# Fitting an antibody to Glutaredoxin 3

Glutaredoxin 3 poses a problem of mixed chemistry. Its Cys-Pro-Tyr-Cys motif sits among charged side chains and exposed backbone, so an antibody must cover nonpolar surface without stranding polar groups. All structures and outcomes here are computed, not measured: each change in binding is a structure prediction model's assessment of the interface.

The target: MANVEIYTKETCPYCHRAKALLSSKGVSFQELPIDGNAAKREEMIKRSGRTTVPQIFIDAQHIGGCDDLYALDARGGLDPLLK

The starting antibody Fv: VH: QVQLVQSGAEVKKPGSSVKVSCKASGGSFSTDIFSWVRQAPGQGLEWMGWIVPFFNFANYAQKFQGRVIITADESSNTAYMELNSLKSEDTAVYYCAKHYFDYSSDDDDDSFGGMDIWGQGTMVTVSS VL: DIVLTQTPLSLPVSLGDQASISCRSSQSSLDDYGKILLHWYLQKPGQSPKLLIYKISNRASGVPDRFSGSGSGTDFTLKISRVEAEDLGVYFCSQDYDGEIITFGAGTKLELK

Here is the predicted structure of the unmutated complex.
């Protein structure tokens, strides 16, 4: 089983959209909320090079945000990474 | 080619409630994001809130917090907006709209693209 | 909250004119990291709004290249290089910030002289 991590904010609808895709595939993921947590936000930025949520990692590989996750799935690349 | 079809016009008395439906066809209803936006006669657009149907999770504009309930039914691909304690200033056309995602960008930016598919609107008139 | 101020509120034109509509935001960002994503919509009489431009300068599907968007910080502009009859209606700018806060300008009515 792949190790899936996602940095999130509660009020971000695209975070919920990304989680919905992963959940619809029956995938467990570790949520890493940045709400009120400057250190966690800095961790996300350092790790991803991006300042916005969500940011998704699969087996420590940076996938990107919500749009990147959906694009990867649309071209058939997501399911192989989740095994 | 997502299409959004809303329920018909309603006439309501002050103090009552209205529940407007928005049926989606095409697309992936459960994993999309839908917003409700209203427009009073001769006025501009006012965002009310969004929903992600998979979780039946909604977030509301502060102005409407406590008066609006946005829900979704995955079995019928239908989103709902219920507005309570109606007043004459709630007279408006109520729209549902689907958020757009731009898959073509290879750039670090998020693909927040506004709302690309809108329902036809539902006129709600509040009068005595 | 981010307030969007559109100018002008009414823009009389002749067909074939260039048109320019301004949208100014009260803030350029809500925190140190994010930025405002600005979109433009056209609402023709009796119709729902239609997305024209998203993320400042990207044309939505099917939108002619006579429409262009530009801007940065707090100042944004929609331009129409040659106005056609089908372009008449009310133009709204809209912003979102991580999808958390969505606001609209008051609208600019593009109408014939």
């Amino acid at each position: 089983m792949a190790n899936v991590e996602i940095y999130t904010k509660e009020t971000c609808p695209y975070c919920h959209r990304a989680k919905a895709l992963l959940s619809s595939k029956g995938v467990s993921f570790q949520e890493l909320p940045i709400d009120g947590n400057a250190a966690k936000r800095e961790e996300m930025i350092k790790r991803s090079g991006r300042t916005t949520v969500p940011q998704i990692f699969i087996d420590a590989q940076h996938i990107g945000g919500c749009d990147d996750l959906y694009a990867l799935d649309a071209r058939g690349g997501l399911d192989p990474l989740l095994k | 080619q997502v299409q959004l079809v809303q329920s018909g016009a309603e006439v309501k008395k002050p103090g009552s409630s209205v529940k407007v439906s928005c049926k989606a066809s095409g697309g992936s209803f459960s994993t999309d994001i839908f917003s409700w936006v209203r427009q009073a006669p001769g006025q501009g657009l006012e965002w009310m809130g969004w929903i992600v149907p998979f979780f039946n999770f909604a977030n509301y504009a502060q102005k409407f917090q406590g008066r609006v309930i946005i829900t979704a039914d995955e079995s019928s691909n239908t989103a709902y907006m219920e507005l309570n304690s109606l007043k004459s200033e709630d007279t408006a056309v109520y729209y549902c709209a689907k958020h757009y995602f731009d898959y073509s960008s290879d750039d670090d930016d998020d693909s927040f693209g506004g709302m690309d598919i809108w329902g036809q609107g539902t006129m709600v008139t509040v009068s005595s | 909250d981010i307030v969007l101020t559109q100018t002008p509120l009414s823009l009389p034109v002749s067909l074939g004119d260039q048109a320019s509509i301004s949208c100014r935001s009260s803030q350029s960002s809500l925190d140190d990291y994010g930025k405002i994503l600005l979109h433009w919509y056209l609402q023709k009489p009796g119709q729902s709004p239609k997305l024209l431009i998203y993320k400042i300068s990207n044309r939505a599907s099917g939108v002619p290249d006579r429409f262009s968007g530009s801007g940065s910080g707090t100042d944004f502009t929609l331009k129409i290089s040659r106005v056609e009859a089908e372009d008449l209606g009310v133009y709204f700018c809209s912003q979102d910030y991580d999808g958390e806060i969505i606001t609209f300008g008051a609208g600019t009515k593009l109408e014939l002289k």

Antibody residues are marked heavy-chain or light-chain and numbered sequentially along each, while unmarked residues are the target's. Each mutant is built on the running best, initially the starting antibody, and compared with it.

1. What does heavy-chain F54Y do in CDR-H2? It comes out about level in the prediction and is not kept. Either ring lies against the target's helix at Ala20, Ser23 and Ser24. The added hydroxyl hydrogen-bonds to the Ser23 backbone, with no evident benefit here.

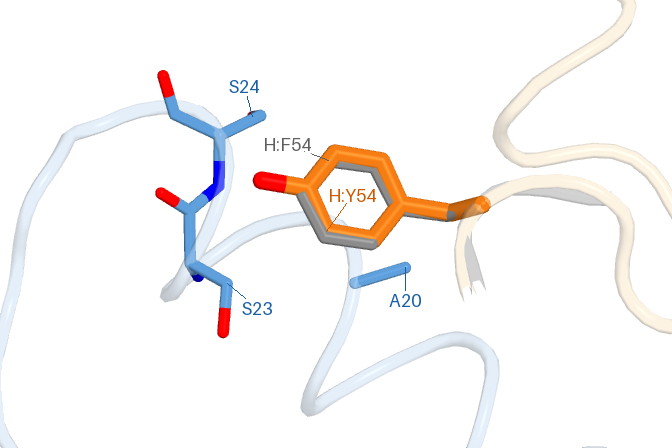
Heavy-chain F54Y beside Ala20, Ser23 and Ser24, with the old side chain gray, the new one orange and target residues blue. The close-ups each come from a single predicted structure, whose polar contacts are dashed; the description keeps to bonds found in a majority of the models.

2. How does nearby heavy-chain F57Y fare? The calculation has no real preference, so the start stands. Tyrosine keeps phenylalanine's packing against Glu10 and His16 and adds a hydrogen bond to Glu10, perhaps only replacing one to water.

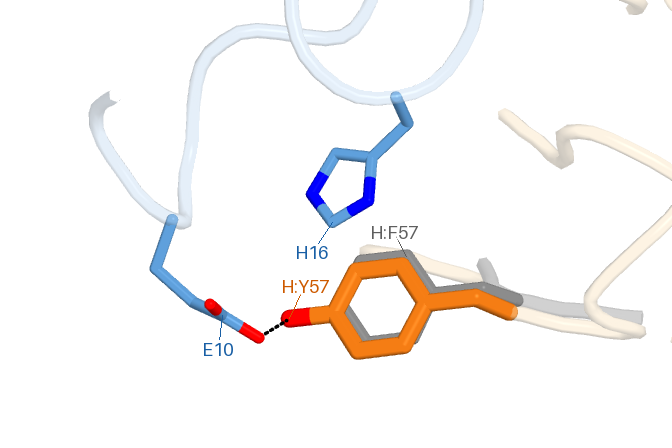
Heavy-chain F57Y with Glu10 and His16.

3. What about heavy-chain I33Y/D109P/D110G? This mutant is strongly disfavored by the calculation and dropped. No reliable pose emerges. Heavy-chain Ile33 in CDR-H1 had nestled against Pro13, Tyr14 and Arg17, whereas the two CDR-H3 aspartates made little contact. Tyrosine may be too bulky, or proline and glycine may reshape the loop.

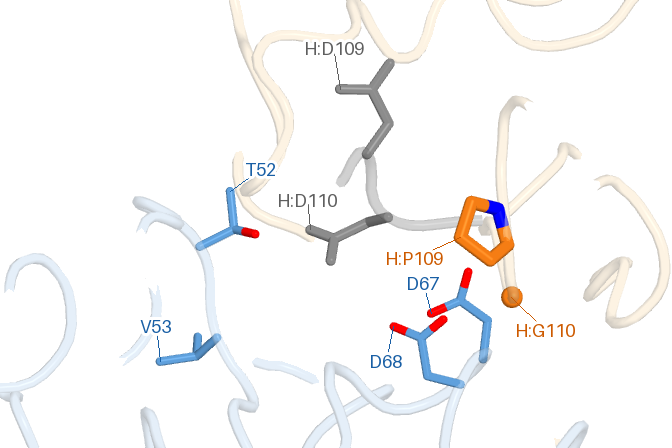
Heavy-chain D109P/D110G, overlaid on the earlier pose, near Thr52, Val53, Asp67 and Asp68.

4. What happens with heavy-chain F101H/S111D plus light-chain D98N? The mutant comes out ahead in the prediction and becomes the running best. In CDR-H3, heavy-chain His101 gives up phenylalanine's packing on Tyr14 but hydrogen-bonds to Arg17. Heavy-chain Asp111, replacing a serine that only grazed Asp67, lies against Tyr14 and hydrogen-bonds to the backbone of Cys66 and Asp67. Backbone amides at the start of a helix suit a carboxylate, which may offset Asp67's like charge. Light-chain position 98 still makes only glancing contact. No single mutation can take the credit.

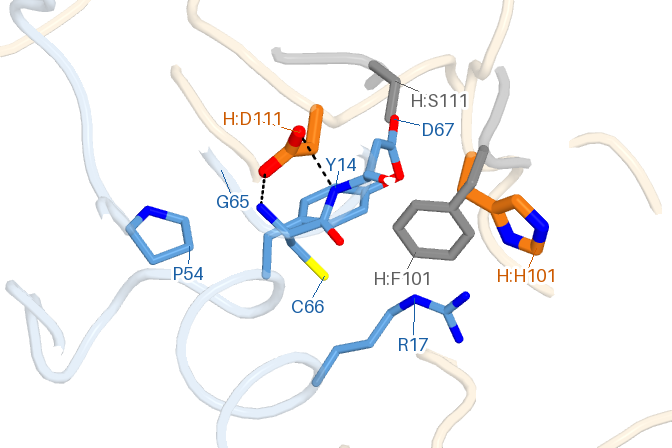
Heavy-chain F101H/S111D with Tyr14, Arg17, Cys66 and Asp67.

5. Where does heavy-chain F55M/F112L with light-chain G34H land? Far behind in the prediction, and it is discarded. The heavy-chain rings had rested on Lys19 and Ala20 (position 55) and on Tyr14 (position 112), while the light-chain glycine skimmed Thr51 and Thr52. Lost packing or crowding could be responsible, but the model offers no dependable pose to check.

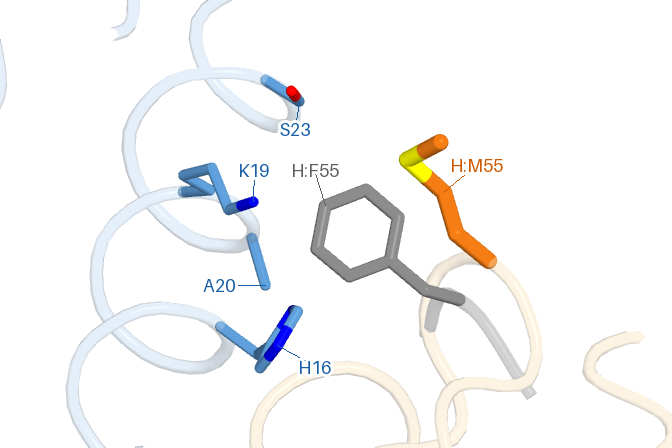
Heavy-chain F55M near His16, Lys19, Ala20 and Ser23.

6. How about heavy-chain F54W/Y100L with light-chain D32Y? The calculation heavily disfavors it, leaving the running best unchanged. Tryptophan covers the same helix residues as phenylalanine, leucine loses a backbone hydrogen bond to Tyr14, and the light-chain tyrosine settles against Arg41. These modest shifts do not explain so large a drop.

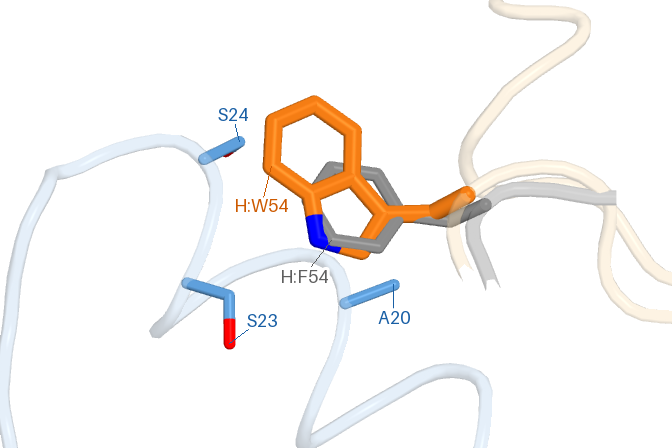
Heavy-chain F54W with Ala20, Ser23 and Ser24.

7. What does heavy-chain F54Y do on the present running best? It is favored by the calculation and carried forward. The ring keeps its packing and again adds a hydrogen bond to the Ser23 backbone. Elsewhere, light-chain Asp31 gains a salt bridge to Arg41 and light-chain Tyr33 a hydrogen bond to Glu42, while CDR-H3 sheds some contact. The local chemistry matches the first mutant's, so its value apparently depends on the surrounding design.

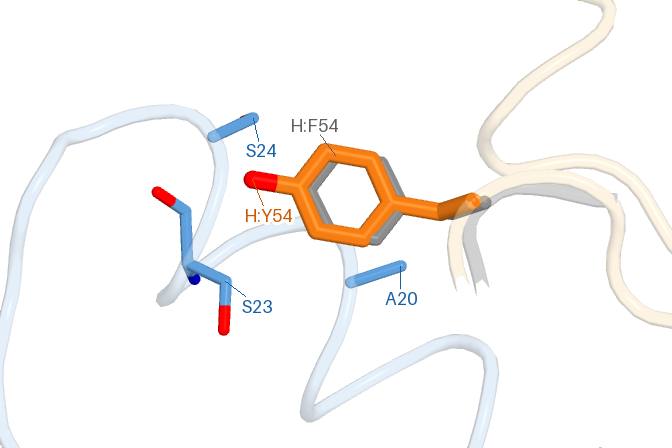
Heavy-chain F54Y against Ala20, Ser23 and Ser24.

8. What comes of heavy-chain D102S/D106L with light-chain G34E? The prediction puts it far behind, and it is set aside. The new CDR-L1 glutamate forms a salt bridge with Lys9, leucine removes a like charge near Asp68, and heavy-chain position 102 still just brushes Asp67. That looks harmless, but hydrogen bonds to Arg17 and Glu42 vanish elsewhere, possibly because the loops shift.

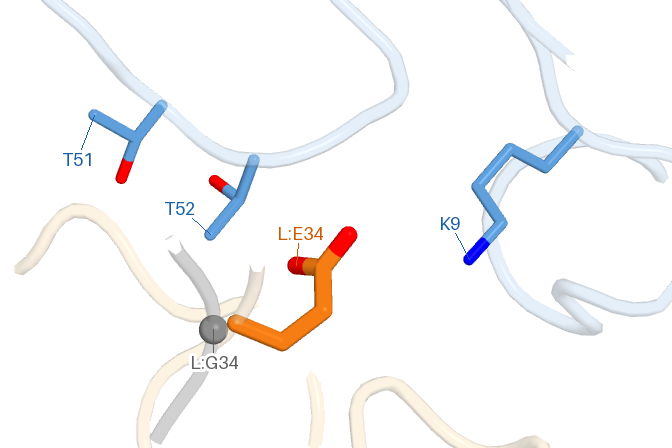
Light-chain G34E near Lys9, Thr51 and Thr52.

9. How does heavy-chain Y100G/D102S/F112S compare? It comes out ahead in the prediction and takes over as the running best. Heavy-chain Ser112 touches Tyr14, as phenylalanine did, and also hydrogen-bonds to it. Heavy-chain Ser102 gains a backbone hydrogen bond to Asp67, and glycine removes a ring that hardly met the target. Light-chain Asn98 now hydrogen-bonds to the Val53 backbone, though the Arg41 salt bridge goes. Together, the smaller side chains may let CDR-H3 seat more comfortably.

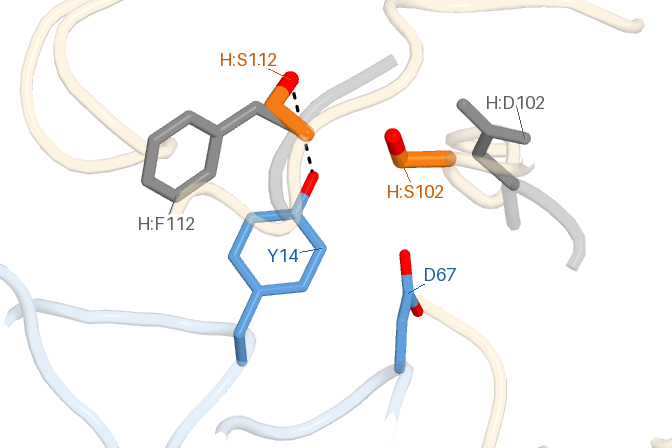
Heavy-chain D102S/F112S with Tyr14 and Asp67.

10. And heavy-chain S102N/S112F with light-chain G99T? This mutant is disfavored by the calculation and goes no further. Asparagine keeps the backbone bond to Asp67, and the CDR-L3 threonine only grazes Thr11. The restored phenylalanine trades serine's Tyr14 contacts for a backbone bond to Asp67. That exchange may be the cost, despite new bonds elsewhere, but it is not tested alone.

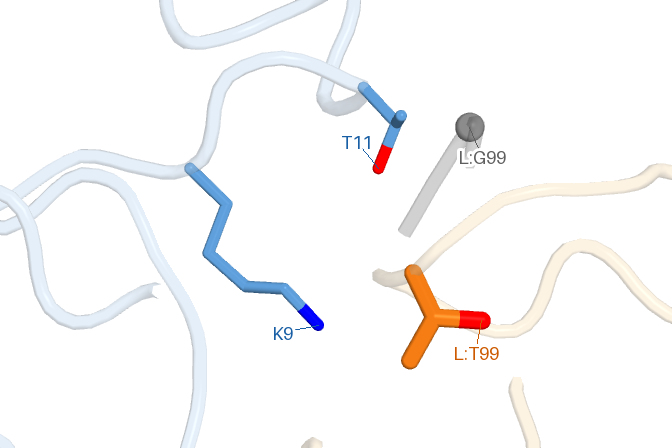
Light-chain G99T near Lys9 and Thr11, with the previous antibody overlaid on the new pose.

11. What does light-chain G34E do by itself? It roughly ties in the prediction and is not adopted. Where glycine made no lasting contact, glutamate forms salt bridges with Lys9 and Arg41. Such pairs may barely repay the cost of shedding water. The eighth mutant's fall therefore probably involved its other mutations or its different background.

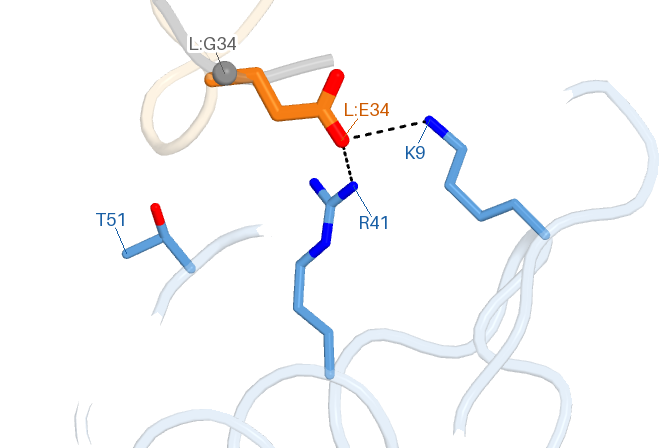
Light-chain G34E with Lys9, Arg41 and Thr51.

12. What follows from heavy-chain F55S with light-chain N98S/E100D? It falls far behind in the prediction, so the running best stays. Heavy-chain Ser55 hydrogen-bonds to His16 but abandons Lys19 and Ala20. Light-chain Ser98 loses the Val53 backbone bond. Light-chain Asp100 keeps glutamate's polar links to Lys9 and Thr11, but no longer packs against Lys9 or Cys12. Each side chain shrinks, and any of these losses could matter.

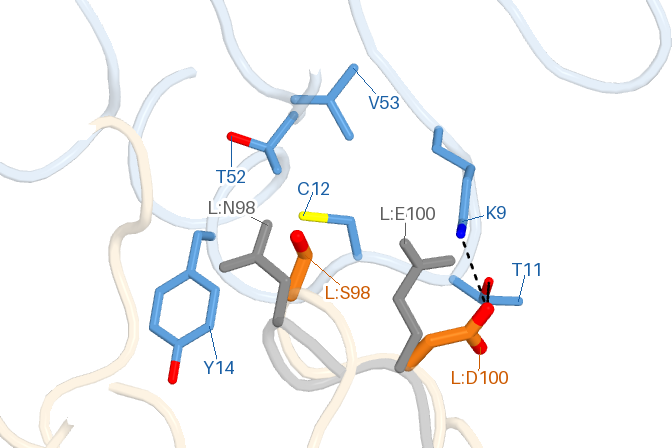
Light-chain N98S/E100D near Lys9, Thr11, Cys12 and Val53.

13. Does heavy-chain Y103G change anything? The calculation is essentially indifferent, and the tyrosine stays. Its ring has no persistent target contact by now, so there is presumably little to lose. Glycine's new backbone hydrogen bond to Asp67 brings no clear gain.

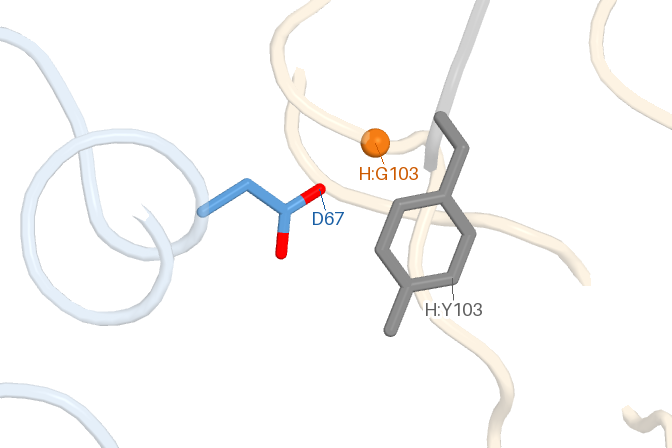
Heavy-chain Y103G beside Asp67.

14. What is the effect of heavy-chain G113H? Favored by the calculation, it becomes the running best. Glycine brushed Tyr14, and histidine only brushes Tyr14 and Asp67, so direct contacts explain little. Heavy-chain Tyr54 gains a hydrogen bond to the Ser24 backbone, suggesting a subtle change of pose.

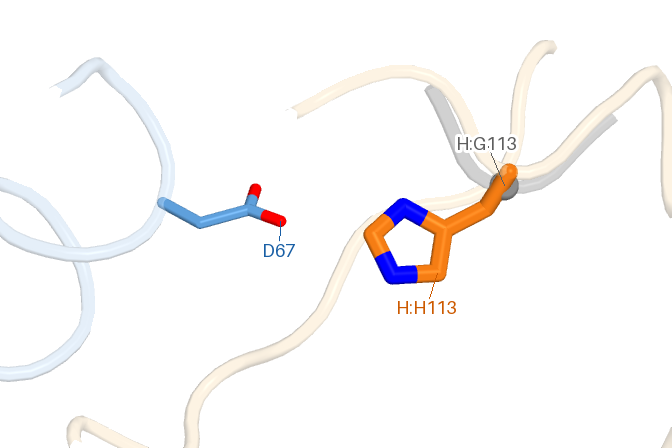
Heavy-chain G113H near Asp67.

15. How does heavy-chain S105Q fare? The prediction is about unchanged, and serine is retained. Glutamine loses serine's hydrogen bond to Arg75 and finds no stable partner, so that bond probably contributes little.

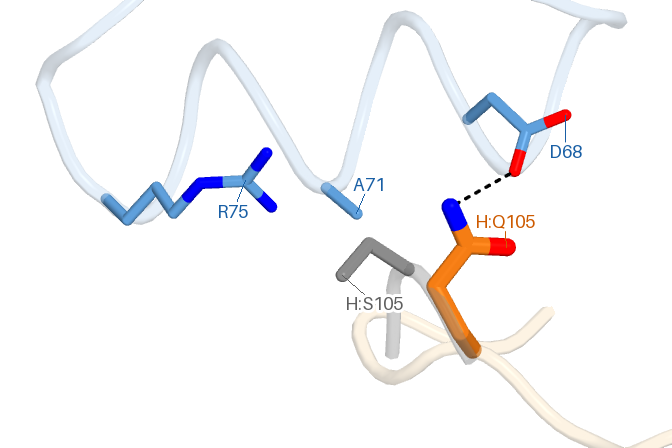
Heavy-chain S105Q near Asp68, Ala71 and Arg75.

The overall best is the fourteenth mutant, carrying heavy-chain F54Y/Y100G/F101H/D102S/S111D/F112S/G113H and light-chain D98N. It comes out far ahead of the start in the prediction, with a confidently modelled interface.

Its sequence: VH: QVQLVQSGAEVKKPGSSVKVSCKASGGSFSTDIFSWVRQAPGQGLEWMGWIVPYFNFANYAQKFQGRVIITADESSNTAYMELNSLKSEDTAVYYCAKHGHSYSSDDDDDDSHGMDIWGQGTMVTVSS VL: DIVLTQTPLSLPVSLGDQASISCRSSQSSLDDYGKILLHWYLQKPGQSPKLLIYKISNRASGVPDRFSGSGSGTDFTLKISRVEAEDLGVYFCSQDYNGEIITFGAGTKLELK

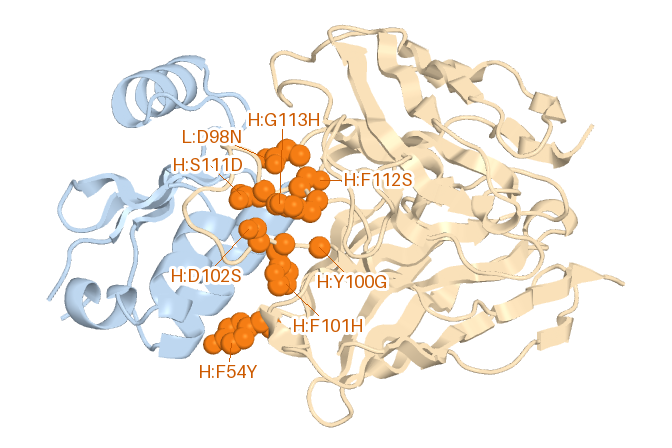
The final complex, with the target pale blue, the antibody pale orange and side chains that differ from the start as orange spheres.

The predictions favor nonpolar cover over Pro13 and the helix running through Ser24, supplied by heavy-chain Ile33, Trp50, Tyr54, Phe55 and Phe57. Around Tyr14, Arg17 and the Cys66–Asp67 backbone, they favor compact polar partners: heavy-chain Asp32, His101, Ser102, Asp111 and Ser112. Heavy-chain His113 also helps, apparently indirectly. In the favored design, light-chain Asn98 reaches the Val53 backbone, and light-chain Glu100 has the charge and length to engage Lys9, Thr11 and Cys12.

The predictions argue against replacing heavy-chain Phe55, enlarging heavy-chain Ile33 or shortening those light-chain side chains, although each warning comes from combined mutations. They also caution against assuming that an extra hydrogen bond or salt bridge will help, since several leave predicted binding about where it was.